The target was a Wzt C-terminal domain-containing protein from Actinomycetota, and the sequence used may represent a single domain of it. Its site spanned several strands and their adjoining loops, where acidic and basic side chains lay among hydrophobic ones.

Target sequence: MDGGRRYMAGDIVRAELVLEHAANLSRIFVAFSHERDPLTELYFEATHFPAEGNERTADGTRRSRVLLEAPVPPETVPGVYALDRVNVFSVGGKLSRLREGGLAGVSGASFEVVEEPAEPPTVAGLEFLA

The binder was a nanobody (VHH) with this starting sequence: EVQLVESGGGLVQAGDSLRLSCTASGRTDEIVAMAWFRQAPGKEREFVSVILLESGKTDYADSVRGRFSISADSAKNTVYLQMNSLKPEDTAVYYCAVRMKQVGRSVRKPSYYDHWGQGTQVTVSS

In silico complex, binder last:
Amino acid sequence: MDGGRRYMAGDIVRAELVLEHAANLSRIFVAFSHERDPLTELYFEATHFPAEGNERTADGTRRSRVLLEAPVPPETVPGVYALDRVNVFSVGGKLSRLREGGLAGVSGASFEVVEEPAEPPTVAGLEFLA
Amino acid sequence: EVQLVESGGGLVQAGDSLRLSCTASGRTDEIVAMAWFRQAPGKEREFVSVILLESGKTDYADSVRGRFSISADSAKNTVYLQMNSLKPEDTAVYYCAVRMKQVGRSVRKPSYYDHWGQGTQVTVSS
């Protein structure tokens, strides 16, 4: 259901993930691949919001919200872009590449990029301002 | 603000191997793809191979698949093209190209790439 969104160039892709992690996180990237041409990719840096209070669970883990909010670039090839991987960097510099089975909880996440409509704009009104 | 320098071209005989290098300098931290194109006299520039640096995904033109291999050394900001079993048809100027930011465009098209090298000549005699 959530993978049914459609965008054109300039629309904002918005998505939220929850990561469970032991190490503190630094940078997070989300990659989507065009289903018919996998080397055609959209690769976004996401914003993470660390768990409040700096408290850890008894087993040393935390939950962090990760917000993807980025425009579809101009001239993006139309088609379905499926979640391919989430790359998570720790503060210590370790990279975790979450893909395939590591993404099972969000499998099927995708969106469609559509071609820009050809219809020209029109002027609906004009108002001078003070 | 990115410069590309190709090297490794030359004159070789059919069946020989040759290794091209391309080193990027300047603001290289945003490079997401590096590719090789080639242009023979009187022909249009054609795609040869690409590597996506983060994922390691590669692709090749059908005419070179199985004979050419692309690789990268990110510590040196360098991409290599290993060309084996060279044919006279491979004679061309080979160009290195880079893409600075991820976009959802086809990696096989020259318009995908932001910066180009000056080219290195490869000549394969029969």
């Amino acid at each position: 259901m959530d993978g049914g969104r459609r965008y054109m160039a300039g629309d904002i892709v918005r998505a939220e993930l929850v990561l469970e992690h032991a190490a503190n996180l630094s940078r997070i990237f989300v990659a989507f691949s065009h289903e018919r041409d996998p080397l055609t990719e959209l690769y976004f840096e996401a914003t993470h919001f660390p768990a409040e209070g700096n408290e850890r669970t008894a087993d040393g883990t935390r939950r962090s919200r990760v917000l993807l909010e980025a425009p579809v670039p101009p001239e993006t090839v139309p088609g379905v872009y499926a979640l391919d991987r989430v790359n998570v960097f720790s503060v210590g510099g370790k990279l975790s590449r979450l893909r395939e089975g590591g993404l099972a909880g969000v499998s099927g996440a995708s969106f469609e990029v559509v071609e820009e409509p050809a219809e020209p704009p029109t002027v609906a009104g004009l108002e001078f301002l003070a | 603000e990115v410069q590309l320098v190709e090297s490794g071209g030359g004159l070789v005989q059919a069946g020989d191997s040759l290794r091209l290098s391309c080193t990027a300098s300047g603001r290289t931290d945003e490079i997401v793809a590096m590719a090789w194109f080639r242009q023979a006299p009187g022909k249009e520039r054609e795609f040869v191979s690409v590597i996506l640096l983060e994922s390691g995904k590669t692709d090749y033109a059908d005419s070179v698949r199985g004979r050419f291999s692309i690789s990268a050394d990110s510590a040196k900001n360098t991409v290599y093209l290993q060309m084996n079993s060279l044919k006279p048809e491979d004679t061309a100027v080979y160009y290195c190209a880079v893409r600075m930011k991820q976009v959802g465009r086809s990696v096989r098209k020259p318009s995908y790439y932001d910066h180009w090298g000056q080219g290195t000549q490869v000549t394969v005699s029969s």

All structures and changes in binding described here were computed by a model that judged predicted interfaces, and none was measured. Residues are numbered sequentially along each chain, without an antibody numbering scheme.

In the starting design, CDR2 laid L52, K57 and D59 against target L39, while binder E54 and K57 paired with opposite charges on the strands. In CDR3, Q102 met target E41 and Y43, V107 rested on target L39, and G104 and R105 engaged the target loop carrying E75 and V77. Each variant was made from, and compared with, the best design so far, called the parent.

The variant I31->N/E54->D/S106->R scored far above the starting design. In CDR2, the shorter D54 gave up packing against target Y43 and R85 but kept the salt bridges to R85 and R97 and the hydrogen bonds to N87 and R97. In CDR3, R106 lay against target V77, which serine had only grazed. Position 31 in CDR1 had no stable contact before or after. No single mutation could be credited, and all three were carried forward.

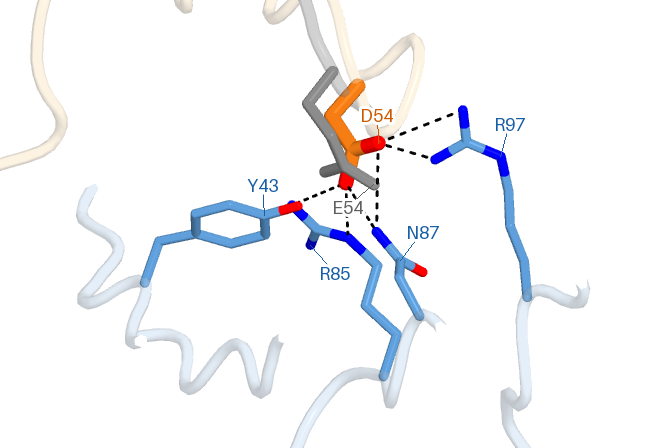
Binder E54->D near target Y43, R85, N87 and R97, with the old side chain in gray, the new one in orange and target residues in blue. Here and below, any dashes link polar atoms that lie close in one sampled model; the text counts only contacts that most of the models share.

By the model, D54->F/D59->G/R106->H was far less likely to bind than its parent. F54 traded the polar bonds of aspartate for packing against target F29, Y43, N87 and F89. G59 nearly lost touch with target L39, while H106 stayed on V77. The aromatic contacts, and a new salt bridge from binder R108 to target D37, apparently could not offset the losses.

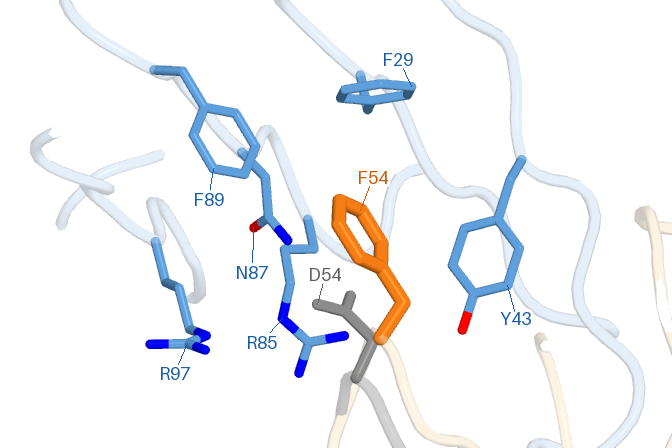
Binder D54->F among target F29, Y43, R85, N87, F89 and R97.

D54->E/R106->Y was expected to hurt greatly. The model could not place this variant reliably, so its contacts were unknown. Glutamate had formed both salt bridges in the starting design, so charge at 54 was not the issue. Its extra length, or tyrosine in place of the arginine on target V77, may have been responsible.

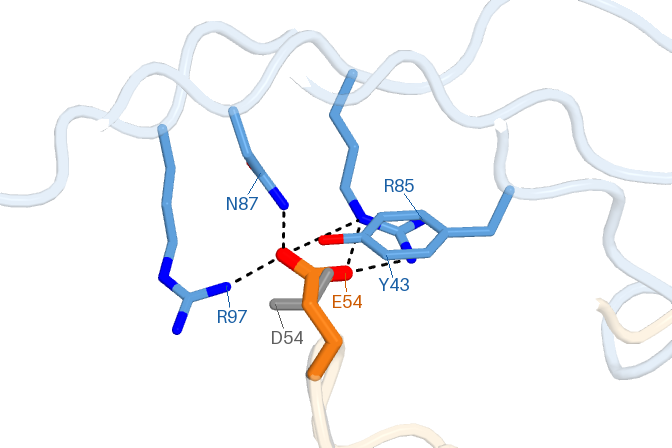
Binder D54->E beside target Y43, R85, N87 and R97.

The single mutation K57->N in CDR2 scored far below the parent. Lysine had formed salt bridges with target E41 and D84, hydrogen-bonded to the backbone of P38 and lain against L39, despite the like charge of R85 nearby. The variant had no dependable pose. Asparagine, short and neutral, probably lacked both the reach and the charge for this acidic patch.

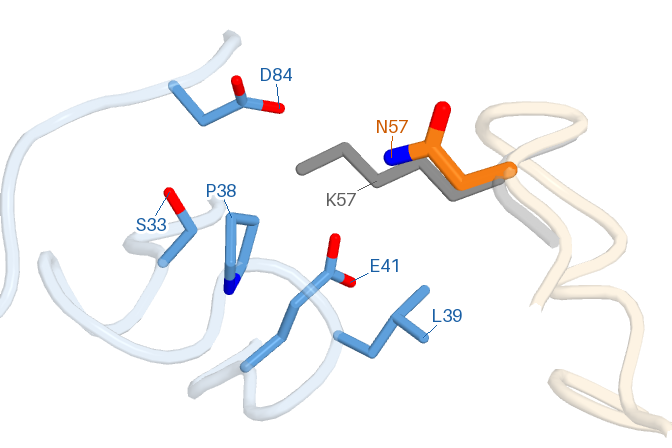
Binder K57->N with target P38, L39, E41 and D84.

With D54->P/S55->K/G104->N, the model made binding much less likely and settled on no clear complex. Proline removed the acid facing target R85 and R97, and K55 added positive charge near target R85 and R99. N104 put a side chain where the binder backbone had bonded to that of target V77. Any of these could have contributed.

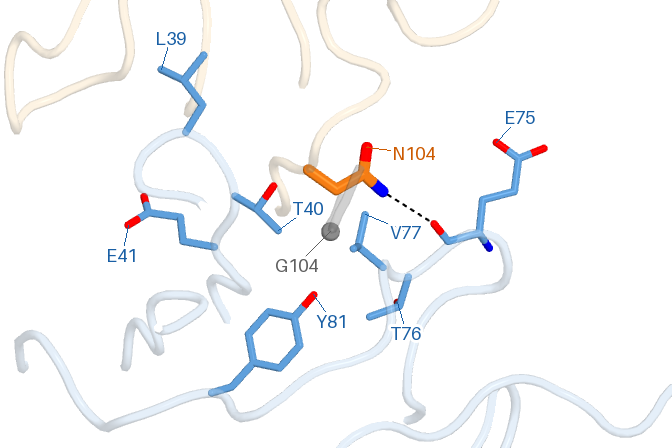
Binder G104->N near target L39, T40, E41, E75, T76, V77 and Y81.

R105->L, in CDR3, was expected to hurt severely. Arginine had formed a salt bridge with target E75 and a hydrogen bond to the backbone of P74. Leucine still packed against E75 but could make neither bond, which suggested that hydrophobic contact was a poor substitute on this acidic loop.

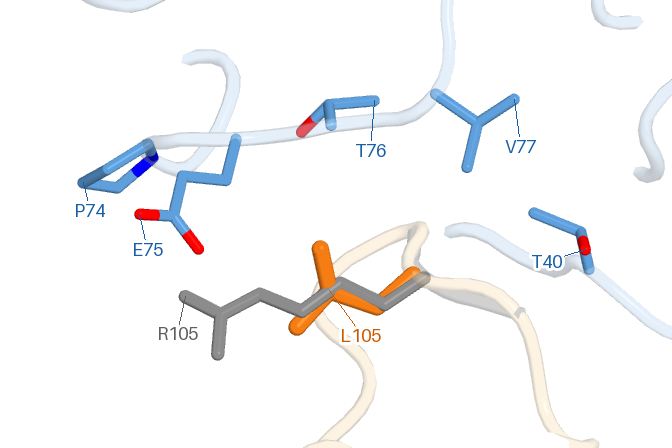
Binder R105->L beside target T40, P74, E75, T76 and V77.

S55->P/R105->G scored about level with the parent, which was retained. P55 packed against target R85, which serine had hardly reached, and G105 exchanged the arginine contacts for a backbone hydrogen bond to target T40. Among other shifts, binder R99 formed a salt bridge with target E75. That substitute pairing or the proline may have compensated, so R105 was dispensable in at least one setting.

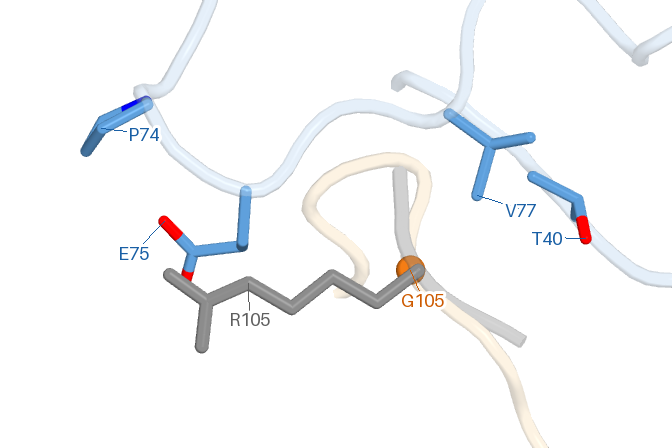
Binder R105->G with target T40, P74, E75 and V77.

The combination L52->F/Q102->F/R105->S scored far below the parent and gave no trustworthy pose. It altered three contacts at once: L52 on target L39 and E41, Q102 on target E41 and Y43, and R105 on target P74 and E75. Added bulk and lost polar bonds were both plausible causes.

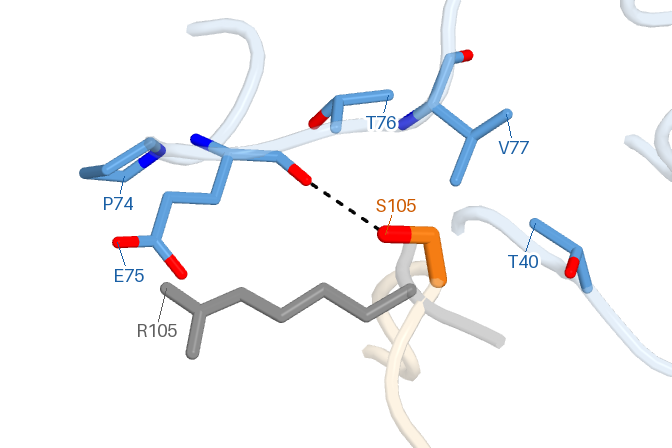
Binder R105->S near target T40, P74, E75, T76 and V77.

On its own, L52->F made the nanobody far less likely to bind, by the model. This mutation was therefore enough to lose a reliable pose. Leucine had fitted against target L39 and E41, and the larger, rigid ring probably could not be accommodated there.

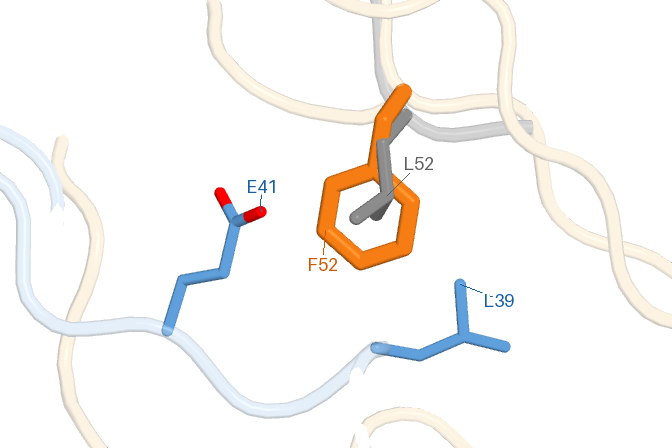
Binder L52->F beside target L39 and E41.

L52->F/D54->Q/D59->S, all within CDR2, was expected to hurt heavily, and its placement was uncertain. Besides carrying the phenylalanine, it neutralized the partner of target R85 and R97 and shortened a side chain on target L39. Since L52->F alone had caused a large drop, little could be learned about the other two mutations.

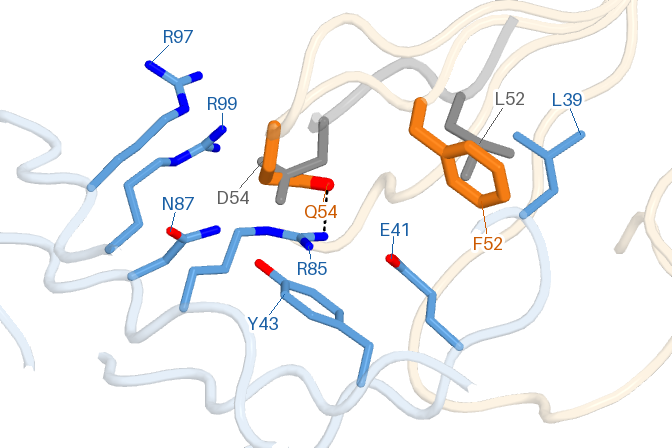
Binder L52->F/D54->Q with target L39, E41, Y43, R85, N87 and R97.

D54->L scored far below the parent. Leucine packed against target Y43 but lost the salt bridges to R85 and R97 and the hydrogen bonds to N87 and R97. Because leucine has a branched shape like aspartate without its charge, this was the clearest evidence that the position depended on a carboxylate.

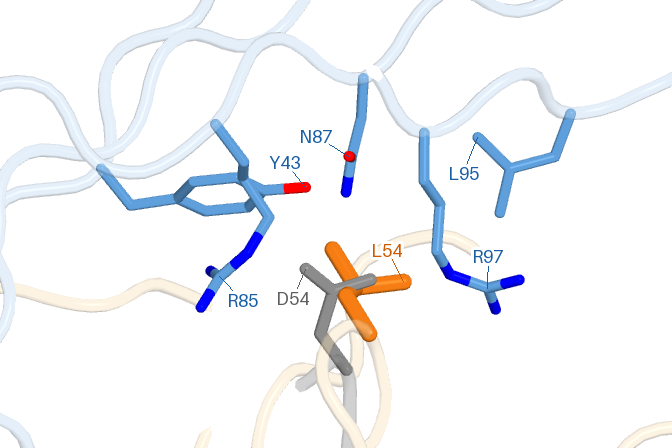
Binder D54->L among target Y43, R85, N87, L95 and R97.

The model judged G104->Q less likely to bind than the parent. The backbone hydrogen bond at this CDR3 position moved from target V77 to E41, while binder Q102 lost its contacts with target E41 and binder R105 its bond to target P74. CDR1 gained contacts, including a salt bridge from D29 to target R27. Making room for a side chain seemed to shift the interface at a net cost.

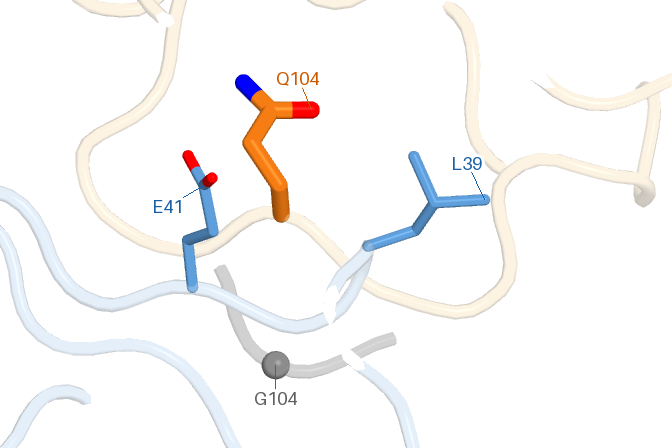
Binder G104->Q near target L39 and E41, with the old binder laid onto the new pose.

P110->A, in CDR3, was expected to help, and this variant became the parent. Neither residue made a stable contact with the target. Elsewhere, binder N31 took over from Q102 a hydrogen bond to target E41 and packing against Y43, and binder D54 gained packing against target R85. Releasing the backbone constraint of proline may have let the loops settle differently.

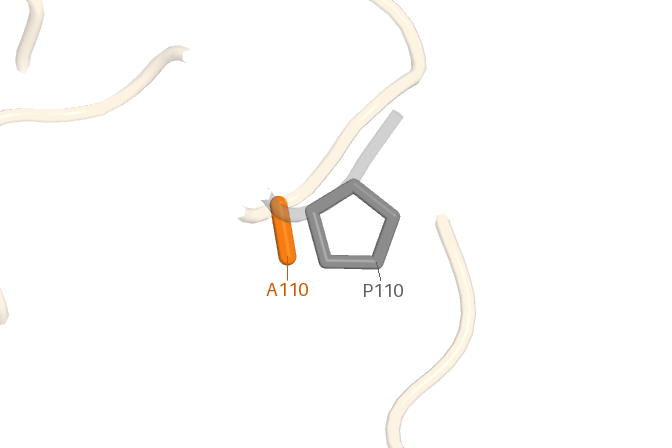
Binder P110->A, with no target residue close enough to be drawn.

N31->I/G104->L scored far below this new parent, and the model could not position it with confidence. Isoleucine could not supply the side-chain hydrogen bond that N31 now made to target E41. Leucine added bulk where G104 bonded to the backbones of both target E41 and V77. The two effects could not be separated.

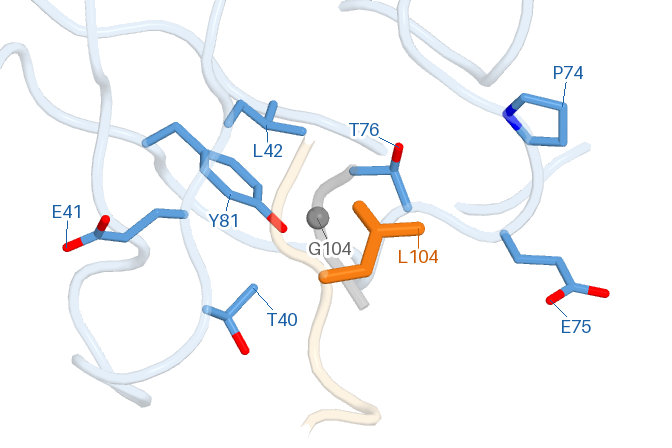
Binder G104->L near target T40, E41, L42, P74, E75, T76 and Y81.

T28->I/Y112->D was more likely to bind, by the model, and both mutations were carried forward. Neither position 28 in CDR1 nor 112 in CDR3 held a steady target contact before or after. Binder E30, however, gained a hydrogen bond to target Y43 and packing against Y43 and L95. An indirect adjustment of CDR1 was plausible, although the contacts did not show which mutation caused it.

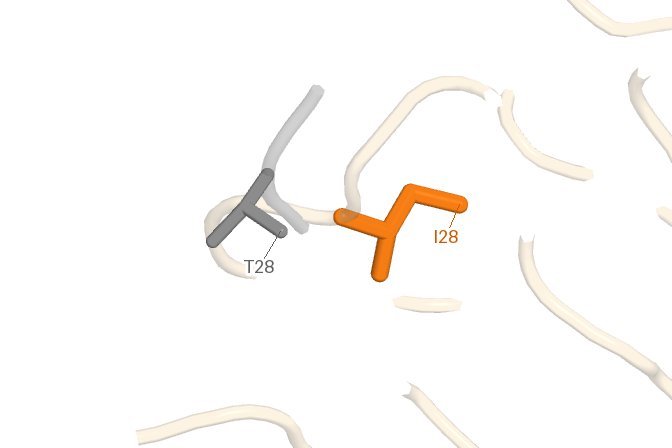
Binder T28->I, with no target residue near enough to be shown.

T58->M/D59->F/G104->V was expected to hurt greatly and yielded no reliable complex. In the parent, T58 had brushed target L39 and D59 had packed against it. Larger residues there may have crowded CDR2, while branched valine may have obstructed the close backbone approach at 104.

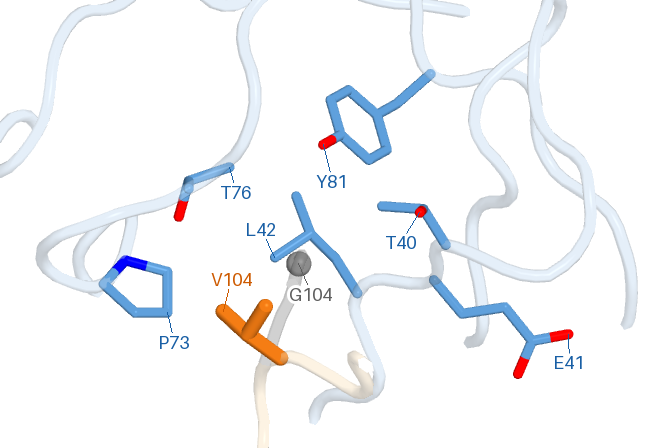
Binder G104->V with target T40, E41, L42, P73, T76 and Y81.

The best design overall was T28->I/I31->N/E54->D/S106->R/P110->A/Y112->D. It scored far above the starting nanobody, and its interface was predicted with confidence.

Final sequence: EVQLVESGGGLVQAGDSLRLSCTASGRIDENVAMAWFRQAPGKEREFVSVILLDSGKTDYADSVRGRFSISADSAKNTVYLQMNSLKPEDTAVYYCAVRMKQVGRRVRKASDYDHWGQGTQVTVSS

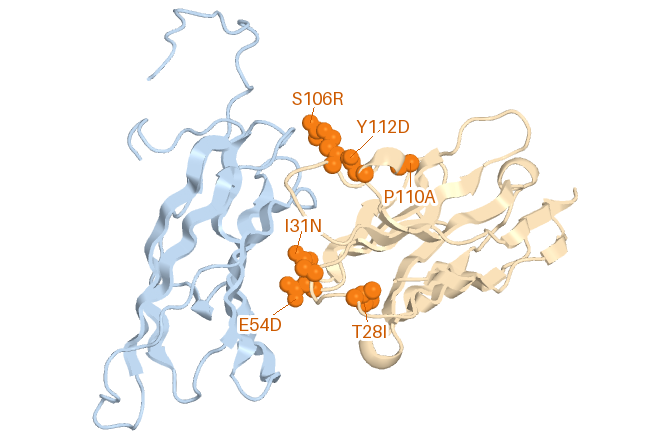
The whole final complex, with the target in pale blue, the binder in pale orange and the side chains that differ from the start as orange spheres.

Taken together, the predictions favored a CDR2 that matched the target's neighboring charges: a short acid at 54 for target R85, R97 and N87, and a long base at 57 for target E41 and D84. They preferred leucine to an aromatic ring at 52, against target L39. In CDR3 they favored glycine at 104, whose backbone paired with target E41 and V77, and arginine at 105 for target E75, although glycine there was tolerated alongside P55. The best design also placed R106 against target D37 and V77, and the polar E30 and N31 around target Y43, but their individual contributions were not isolated.

The predictions disfavored removing the charge at binder 54 or 57, adding bulk at 52 or 104, and replacing the polar bonds at 105 with hydrophobic packing alone. With those anchors in place, they favored changes at loop positions outside the contact surface, which appeared to bring CDR1 into fuller contact with the target.